# Redesigning a three-helix minibinder against phosphoribosyl-ATP pyrophosphohydrolase

The target is phosphoribosyl-ATP pyrophosphohydrolase, shown here as what may be a single domain of the protein.

Target sequence: MSDLPKLVRNKIPEIIAESNRGCSYRIASREEMRLLLFNKLKEESEEFLEKPCVEEAADIYEVFLAILSHWDIDFSDVINHSYYKRDERGGFSNGVILESVD

Starting minibinder: DEERRRREERFETLVFGVAAQVYYIAENGGGSREFLEALKRKVEEMMEEVRREGFSHAFYRLLEELLRIVNRLLQ

Folding the sequences together gives this model.
């Protein structure tokens, strides 16, 4: 746990206490959560790029769910809109790099 | 037909998305009351869609469970 203070998973203080370590923590306000979740998403994305694996992908997914819950975004609407965009514009799988537009 | 099967496959993904979100909120909190009420209506609409479109009854049973969870969250 470096770079404190930071947003951590809900059970981290309990885990630290079980290790006979002390910690102090507080609960973020709803407004604080905006920046905290944004920064956490960036952090987890960077960790995945350094070491692509199931564990790091799961961390991104957990942060994504927290974001949806925080902003009251319906996940099924996200999925449906993703299908719409894919039908209209395709996905990212073909490696198209746009280099210039006139 | 092929179009109906494509719709059912996409519907399945939407149902799993709602399930993941409902279970997440049940375990972690989140979502305003207004959002939870909207989510309840979404689940009810999906249950009606299963019946109307003739999709698998397994979706209906899952949606019933999700409805019970959302109702508990609204108490």
């Amino acid at each position: 746990m470096s770079d404190l203070p930071k947003l951590v998973r809900n059970k981290i203080p309990e885990i630290i206490a079980e290790s006979n370590r002390g910690c102090s923590y507080r609960i973020a306000s709803r407004e604080e959560m905006r920046l905290l979740l944004f920064n956490k998403l960036k952090e987890e994305s960077e960790e995945f790029l350094e070491k692509p694996c199931v564990e790091e992908a799961a961390d991104i997914y957990e942060v994504f769910l927290a974001i949806l819950s925080h902003w009251d975004i319906d996940f099924s609407d996200v999925i449906n809109h993703s299908y719409y965009k894919r039908d209209e514009r395709g996905g990212f799988s073909n490696g198209v790099i746009l280099e210039s537009v006139d | 037909d092929e179009e109906r099967r494509r719709r059912e496959e996409r519907f399945e993904t939407l149902v799993f998305g709602v399930a993941a979100q409902v279970y997440y909120i049940a375990e972690n909190g989140g979502g305003s009351r207004e959002f939870l009420e909207a989510l309840k209506r979404k689940v009810e609409e999906m249950m009606e869609e299963v019946r109307r479109e003739g999709f698998s009854h397994a979706f209906y049973r899952l949606l019933e469970e999700l409805l019970r969870i959302v109702n508990r969250l609204l108490q």

Every structure below, and every gain, loss or tie, is a computational estimate and not a laboratory measurement.

## Y24W + F35I

Tyr24, on the binder's first helix, lies against the target's Leu65, Ala66 and Ser69. Phe35, on the second helix, covers the target loop at Asp72, Ile73 and Asp74. This candidate changes both aromatic residues.

Y24W + F35I is worth a look, because it is predicted to impair binding to the target, and by a wide margin. The starting design remains the current lead. The model doesn't settle on a trustworthy pose, so the new contacts can't be read. Tryptophan is bulkier than tyrosine and isoleucine has no ring, so either edit could upset the fit.

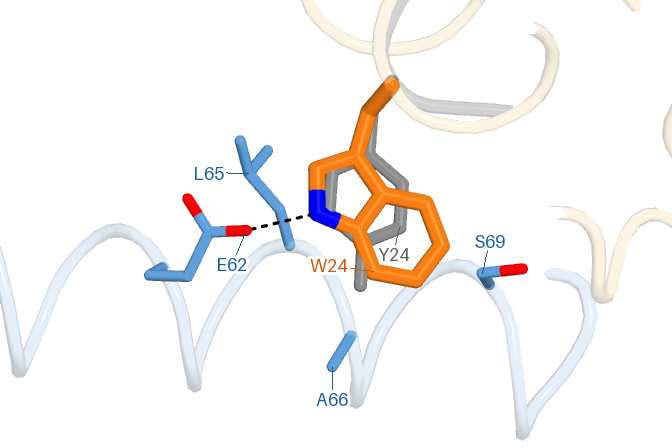
Y24W with the target's Glu62, Leu65, Ala66 and Ser69; the old side chain is gray, the new one orange and the target's residues blue. Dashes in these pictures mark polar contacts in a single prediction; a bond that most other predictions lack is treated as absent in the text.

## A38R + L66A

Ala38 is on the second helix and Leu66 on the third. Neither has a steady contact with the target in the current lead.

A38R + L66A probably improves binding, by the model's estimate, and it becomes the current lead. Arg38's side chain now hydrogen-bonds to the backbone of the target's Asp72, while Ala66 still touches nothing there. Some contacts fade elsewhere: binder Thr13 against Tyr83, and Ala20 against Phe75. The likely benefit is arginine's long polar side chain, which offers hydrogen bonds that alanine's can't, though the edits were not tested apart.

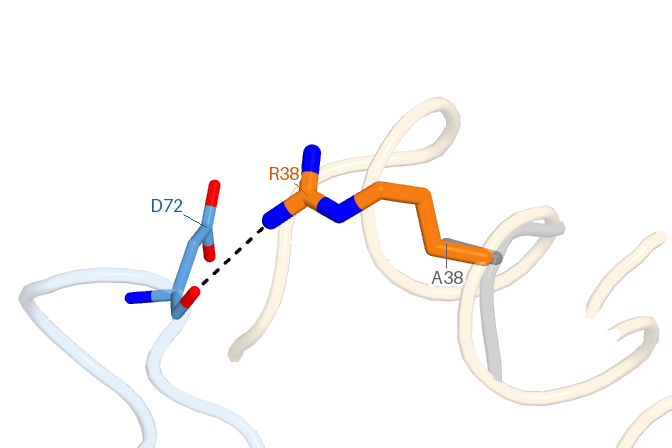
A38R beside the target's Asp72.

## G17A + M46F

Gly17, midway along the first helix, only grazes the target's Phe75 and Ile79. Met46, on the second helix, has no steady contact.

The G17A + M46F mutant should, on this prediction, bind the target more avidly than the running best, and it takes over as the current lead. Ala17 now rests against Phe75 and Ser76, and Phe46 also reaches Ser76. Nearby, the binder's Leu39 settles against Asp74. Added nonpolar surface at the interface is a plausible reason, but the gain can't be divided between the edits.

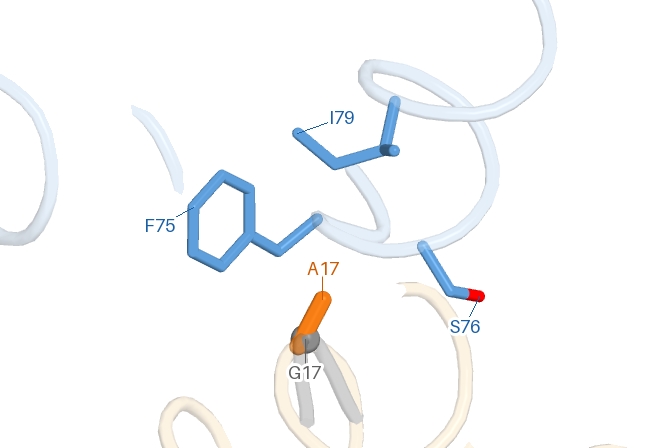
G17A with the target's Phe75, Ser76 and Ile79.

## L14A + L39K

Leu14, on the first helix, sits against the target's Ser76, Ile79 and Asn80. Leu39, on the second, lies against Asp74. One edit trims a side chain and the other adds a positive charge.

Per the run, L14A + L39K appears to compromise binding badly, so the current lead stays. Lys39 does form a salt bridge with Asp74, but the binder's Lys42 loses its own bridge to that same residue. Ala14 makes only glancing contact where Leu14 was well seated. The lost nonpolar bulk probably matters, though the pairing leaves its share open.

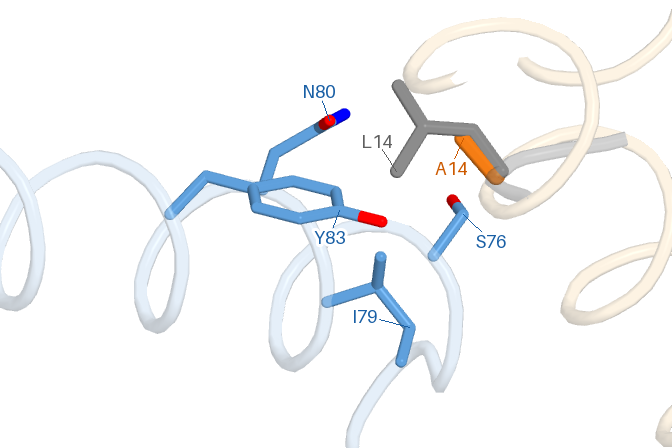
L14A with the target's Ser76, Ile79, Asn80 and Tyr83.

## Q21D + K42R

Gln21, on the first helix, uses its side chain to hydrogen-bond to the backbone of the target's Ile73 and Phe75, and it also lies against Phe75. Lys42, on the second helix, forms salt bridges with Asp74 and Asp77.

Binding-wise, the Q21D + K42R variant is predicted to be impaired, and the current lead is kept. Arg42 preserves the salt bridges and adds a hydrogen bond to Ser76. Asp21 keeps its link to Phe75's backbone but loses the one to Ile73, and its negative charge now sits near the target's Asp74. Repulsion there may contribute. Binder Arg6 also loses its salt bridge with Asp87, and Leu39 its contact with Asp74, despite small gains at Tyr24 and Gly31.

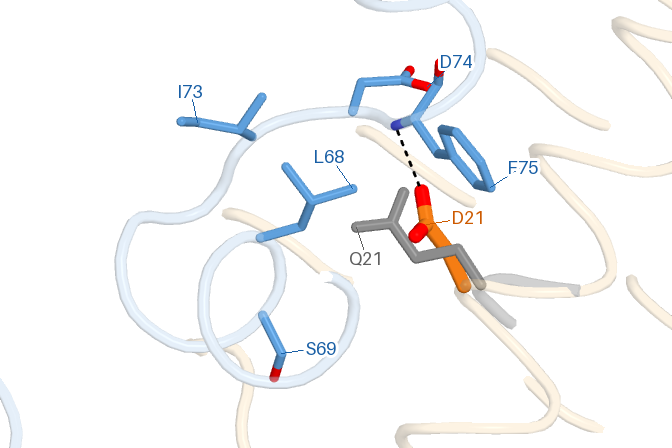
Q21D with the target's Leu68, Ser69, Ile73, Asp74 and Phe75.

## L14Q + L39T

The same two leucines change again, this time to polar residues. Leu14 covers the target's Ser76, Ile79 and Asn80, and Leu39 touches Asp74.

L14Q + L39T is worth a look, because it is expected to impair binding to the target. The current lead holds. Gln14 still lies against Ile79 and Asn80 and gains a hydrogen bond to Ser76's backbone, but Thr39 has no steady contact, and Lys42 again loses its bridge to Asp74. Exchanging nonpolar side chains for polar ones may cost more than the new hydrogen bond returns.

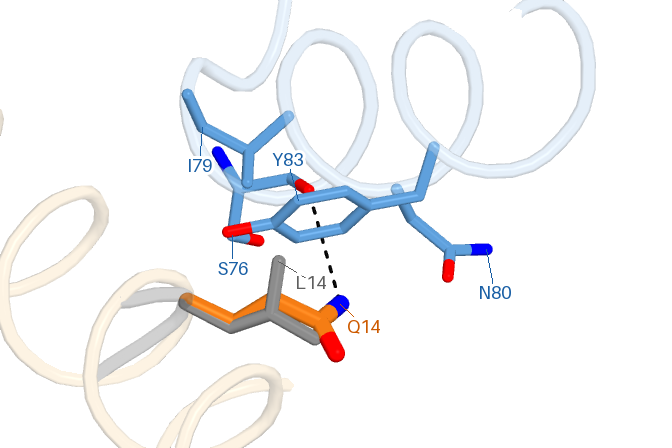
L14Q with the target's Ser76, Ile79, Asn80 and Tyr83.

## Q21W + S32N

Gln21 hydrogen-bonds to the backbone of the target's Ile73 and Phe75. Ser32, in the loop between the binder's first two helices, bonds to Asp72 through both its backbone and its side chain.

Q21W + S32N probably impairs binding, and the predicted drop is large. The current lead is unchanged. No reliable pose emerges, so what Trp21 and Asn32 touch is unknown. Tryptophan is much larger than glutamine and mostly nonpolar, which makes it a doubtful stand-in at a spot that relies on polar contacts.

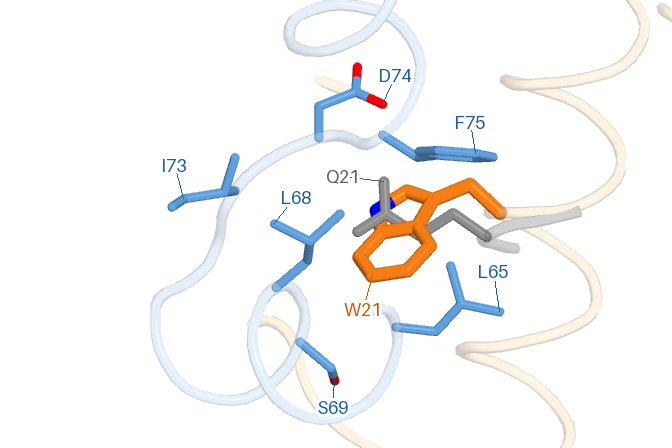
Q21W with the target's Leu65, Leu68, Ser69, Ile73, Asp74 and Phe75.

## Q21I + G31Q

Here Gln21, with its hydrogen bonds to the target's backbone, becomes isoleucine. Gly31, in the loop, pairs backbone to backbone with the target's Ser69 and becomes glutamine.

The Q21I + G31Q mutant should bind the target far less avidly than the running best, according to the model, so the current lead carries on. Again there is no dependable pose to examine. Isoleucine's side chain can't form hydrogen bonds, so those made by Gln21 can't be replaced in kind. The bulk added at Gly31 could also hurt, and the two effects aren't separated.

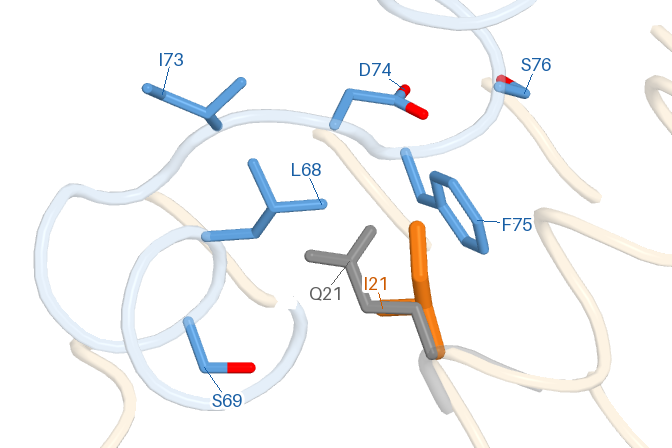
Q21I, laid onto the earlier design's pose, with the target's Leu68, Ser69, Ile73, Asp74, Phe75 and Ser76.

## T13D + A17G

Thr13, on the first helix, lies against the target's Ile79 and hydrogen-bonds to Tyr83. Ala17, one turn along, rests on Phe75 and Ser76. A17G returns that position to its original glycine.

Per the run, T13D + A17G appears to be neutral in predicted binding, and the current lead stays. Asp13 keeps the hydrogen bond to Tyr83 and now lies against that ring, but leaves Ile79. Gly17 only skims Phe75, Ser76 and Ile79. The modest gains and losses may offset each other, so alanine's value at position 17 remains uncertain.

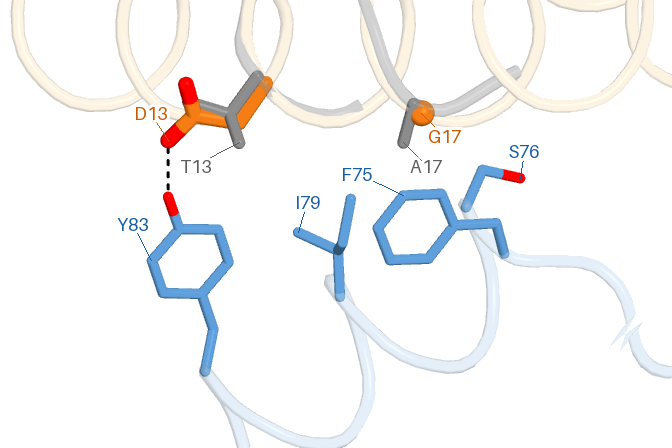
T13D and A17G with the target's Phe75, Ser76, Ile79 and Tyr83.

## Q21L + F35Q

Gln21 holds the backbone of the target's Ile73 and Phe75, while Phe35 covers Asp72, Ile73 and Asp74. This candidate puts a nonpolar residue at the first position and a polar one at the second.

Binding-wise, the Q21L + F35Q variant is predicted to be severely impaired. The current lead remains in place. The pose is too uncertain to show new contacts. Leucine can't make glutamine's side-chain hydrogen bonds and glutamine lacks phenylalanine's ring, so both sites plausibly lose what suited them.

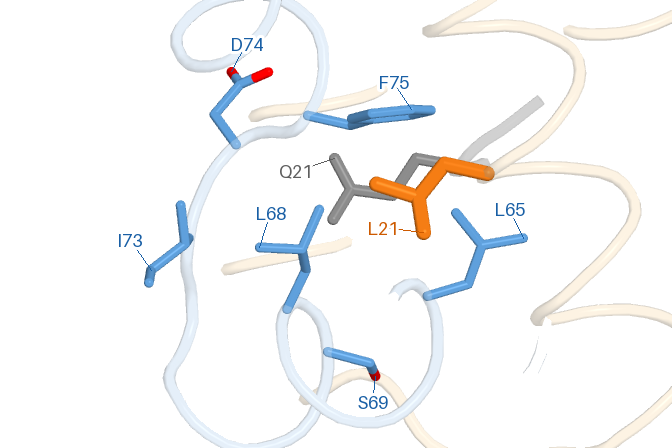
Q21L with the target's Leu65, Leu68, Ser69, Ile73, Asp74 and Phe75.

## L14F + F46W

Leu14 sits against the target's Ser76, Ile79 and Asn80, and Phe46 against Ser76. Both edits bring in a larger aromatic side chain.

L14F + F46W is worth a look, because it is predicted to impair binding to the target substantially. The current lead survives. Phe14 still covers Ile79 and Asn80 and reaches Tyr83, but leaves Ser76, which Trp46 continues to touch. Farther off, Arg6 loses its salt bridge with Asp87 and Leu39 its contact with Asp74. The extra bulk may disturb the surrounding fit.

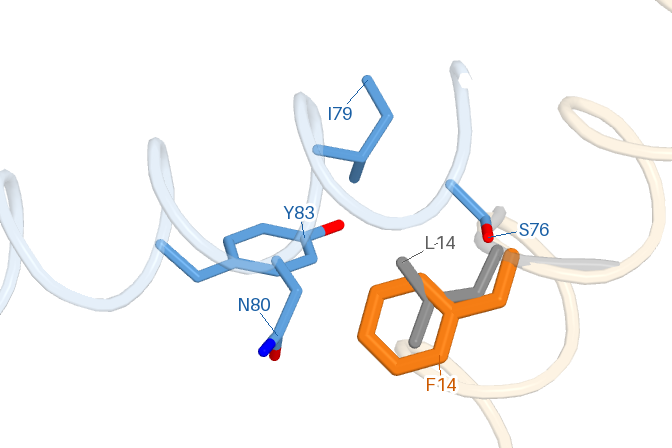
L14F with the target's Ser76, Ile79, Asn80 and Tyr83.

## Q21E + G30A

Gln21 becomes glutamate, nearly the same size but negatively charged. Gly30, in the binder's loop, merely brushes the target's Ser69 before it becomes alanine.

Q21E + G30A probably impairs binding, with a large predicted loss, and the current lead stays put. Glu21 keeps its hydrogen bond to Phe75's backbone and its contact with that ring, but loses Ile73 and sits near Asp74. Like charges at close range are a reasonable explanation. Ala30 brushes Ser69 much as glycine did, though a cost from the loop can't be excluded.

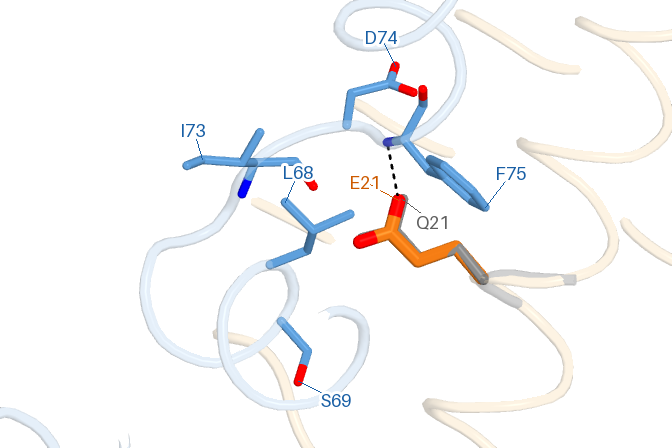
Q21E with the target's Leu68, Ser69, Ile73, Asp74 and Phe75.

## F35I + R38H

Phe35 covers the target's Asp72, Ile73 and Asp74. Arg38, one turn along the second helix, hydrogen-bonds to Asp72's backbone.

The F35I + R38H mutant should bind the target much less avidly than the running best, by this estimate, and the current lead is retained. Ile35 reaches only Asp72. His38 gives up Asp72's backbone and instead hydrogen-bonds to Asp74 and lies against it, while Leu39 loses its own contact there. The smaller, ringless side chain at 35 probably covers the loop less well, but the histidine may share the blame.

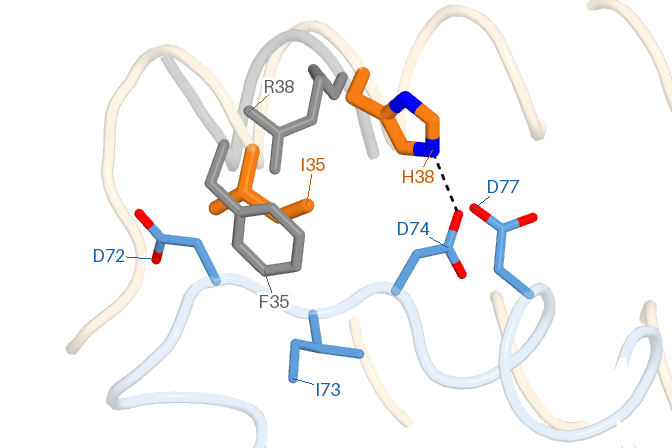
F35I and R38H with the target's Asp72, Ile73, Asp74 and Asp77.

## L14Q + N28F

L14Q returns with a different partner. Leu14 covers the target's Ser76, Ile79 and Asn80. Asn28, near the end of the first helix, hydrogen-bonds to the target's Asn10.

Per the run, L14Q + N28F appears to compromise binding heavily, and the current lead stands. Gln14 makes the same contacts as before: a hydrogen bond to Ser76's backbone, with Ile79 and Asn80 alongside. Phe28 just skims Asn10 and Glu62, and its side chain can't replace asparagine's hydrogen bond. That may add to the loss at 14.

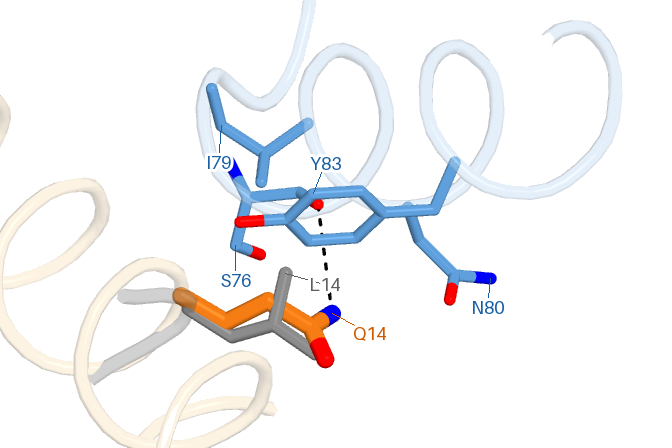
L14Q with the target's Ser76, Ile79, Asn80 and Tyr83.

## F16N + A20T

Phe16 and Ala20 are both on the first helix. Phe16 has no steady contact with the target, and Ala20 only grazes Tyr61.

Binding-wise, the F16N + A20T variant is predicted to be improved, and it becomes the current lead. Asn16 still makes no steady contact, and Thr20 brushes Tyr61 and Phe75 only lightly. These contacts don't explain the gain.

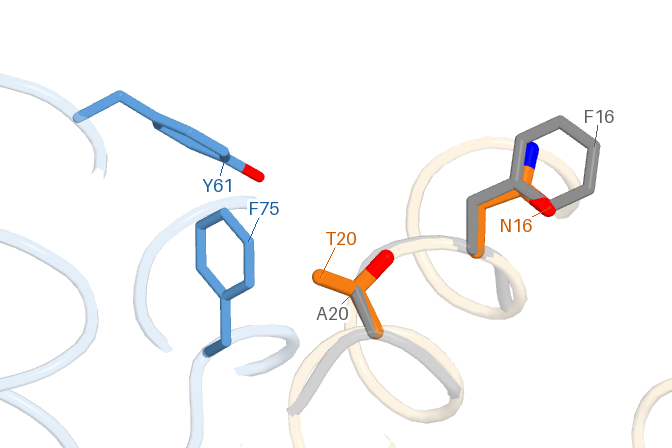
A20T and F16N with the target's Tyr61 and Phe75.

## R10W + L39Y

Arg10, on the first helix, lies against the target's Tyr83 and forms a salt bridge with Asp87, though Arg86 is close by with a like charge. Leu39 now only skims Asp74.

R10W + L39Y is worth a look, because it is modelled to impair binding to the target. The current lead is kept. Trp10 covers Ile79, Asn80 and Tyr83 and hydrogen-bonds to Asn80, while Tyr39 rests on Asp74. Thr20 and Lys42 gain contacts too. Against that, Arg6 loses its bridge to Asp87 and Thr13 its contacts with Tyr83. Uncharged tryptophan can't restore the salt bridge, which may outweigh the added coverage.

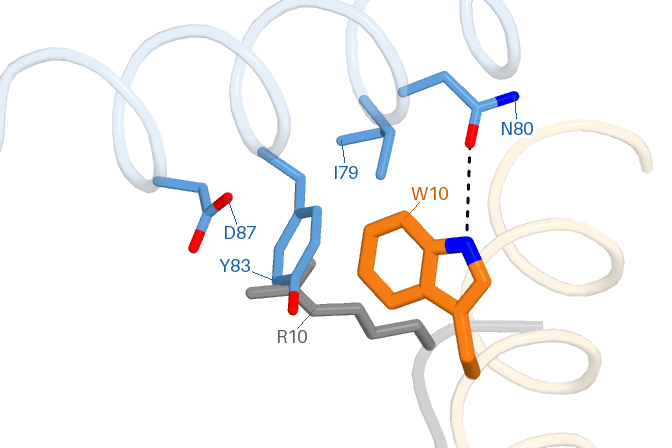
R10W with the target's Ile79, Asn80, Tyr83 and Asp87.

## L14R + V18L

Leu14 faces the target's Ser76, Ile79 and Asn80. Val18, a turn along the same helix, barely meets Ser76.

L14R + V18L probably makes no difference to predicted binding, so the current lead stays. Arg14 keeps Ile79 and Asn80 but leaves Ser76, and Ala17 drops its contact with Ser76 as well. Leu18 lightly touches Asp74 and Ser76. Arginine's long carbon chain may supply enough of leucine's nonpolar cover.

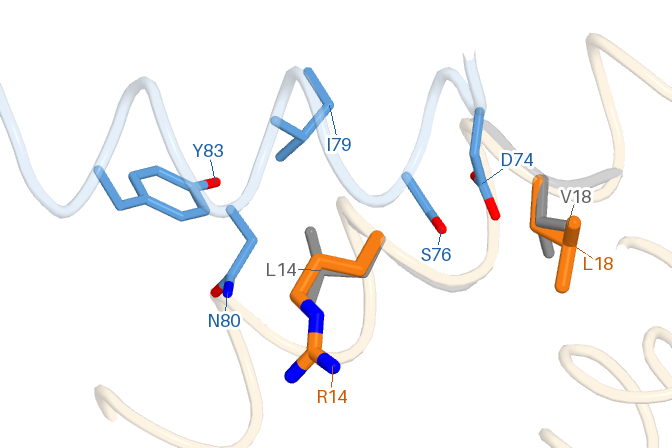
L14R and V18L with the target's Asp74, Ser76, Ile79, Asn80 and Tyr83.

## R10E + L14G

Arg10 bridges to the target's Asp87 and lies against Tyr83. Leu14 supplies nonpolar cover at Ser76, Ile79 and Asn80. One edit reverses a charge and the other removes a side chain.

The R10E + L14G mutant should bind the target far less avidly than the running best, the model suggests. The current lead is untouched. Glu10 still lies against Tyr83 but has no salt bridge, and Gly14 only grazes Ser76. Losing a charge match and a nonpolar contact together fits the large drop, without showing which counts more.

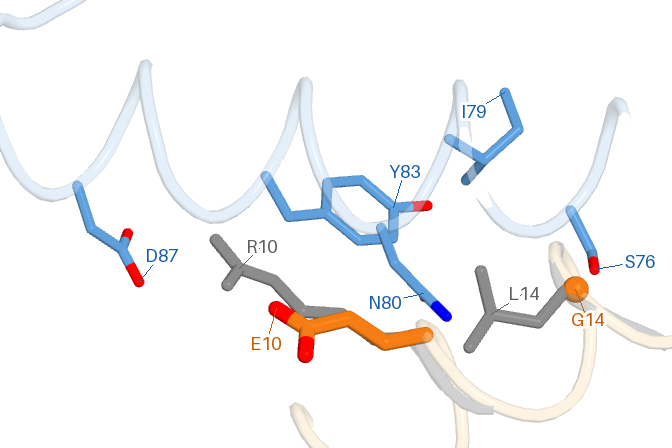
L14G and R10E with the target's Ser76, Ile79, Asn80, Tyr83 and Asp87.

## R10E + S32Q

R10E comes back, again removing the positive charge that meets the target's Asp87. Its partner changes Ser32, whose backbone and side chain both hydrogen-bond to Asp72.

Per the run, R10E + S32Q appears to compromise binding, and the current lead remains. Glu10 keeps only its contact with Tyr83, and Arg6 loses its salt bridge with Asp87. Gln32 turns up against the target's Arg30, with no bond to Asp72. A negative charge near Asp87 is unfavorable, but the loop edit may matter as much.

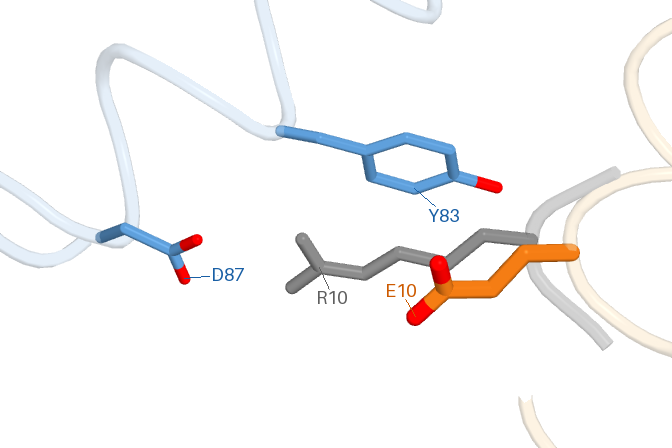
R10E with the target's Tyr83 and Asp87.

## The best design

The overall best is the F16N + A20T candidate, which also carries A38R, L66A, G17A and M46F. It is predicted to bind far better than the starting design, with a confidently modelled interface.

Final sequence: DEERRRREERFETLVNAVATQVYYIAENGGGSREFLERLKRKVEEFMEEVRREGFSHAFYRLLEEALRIVNRLLQ

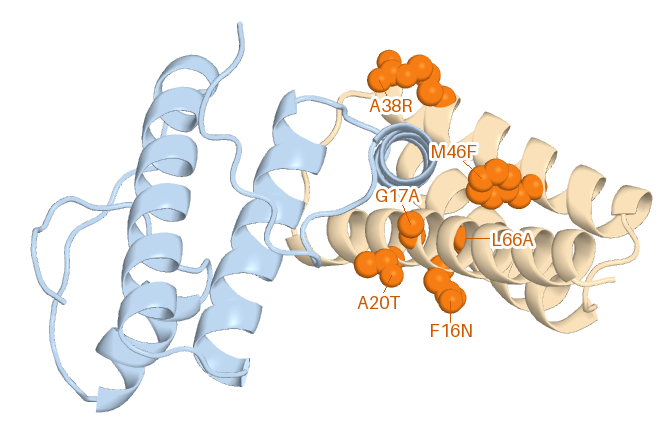
The whole final complex, with the target pale blue, the binder pale orange and the side chains that differ from the start shown as orange spheres.

## What this target wants from a binder

The predictions favor a first helix that combines charge, nonpolar cover and polar reach. Position 10 favors arginine, which can pair with the target's Asp87; tryptophan and glutamate both came with losses. Position 14 favors leucine against Ser76, Ile79 and Asn80. Arginine was tolerated alongside V18L, but alanine, glycine, glutamine and phenylalanine all appeared in weaker candidates. Position 21 favors glutamine, neutral and able to hydrogen-bond to the target's backbone. Acidic and nonpolar replacements there all accompanied losses. Tyr24 is best kept, though only one edit probed it.

On the second helix, position 35 favors phenylalanine over the Asp72 to Asp74 loop, and position 38 an arginine that reaches Asp72's backbone. Position 42 suits a positive charge facing Asp74 and Asp77. Phe46 looks useful, while the larger tryptophan came with a loss. In the connecting loop, the cautious choice is to keep Gly30, Gly31 and Ser32.

What to avoid is negative charge near Asp74 or Asp87, and small residues at position 14. Because edits always came in pairs, these are leanings, not isolated effects. The gain from F16N + A20T is also a reminder that visible contacts don't account for everything.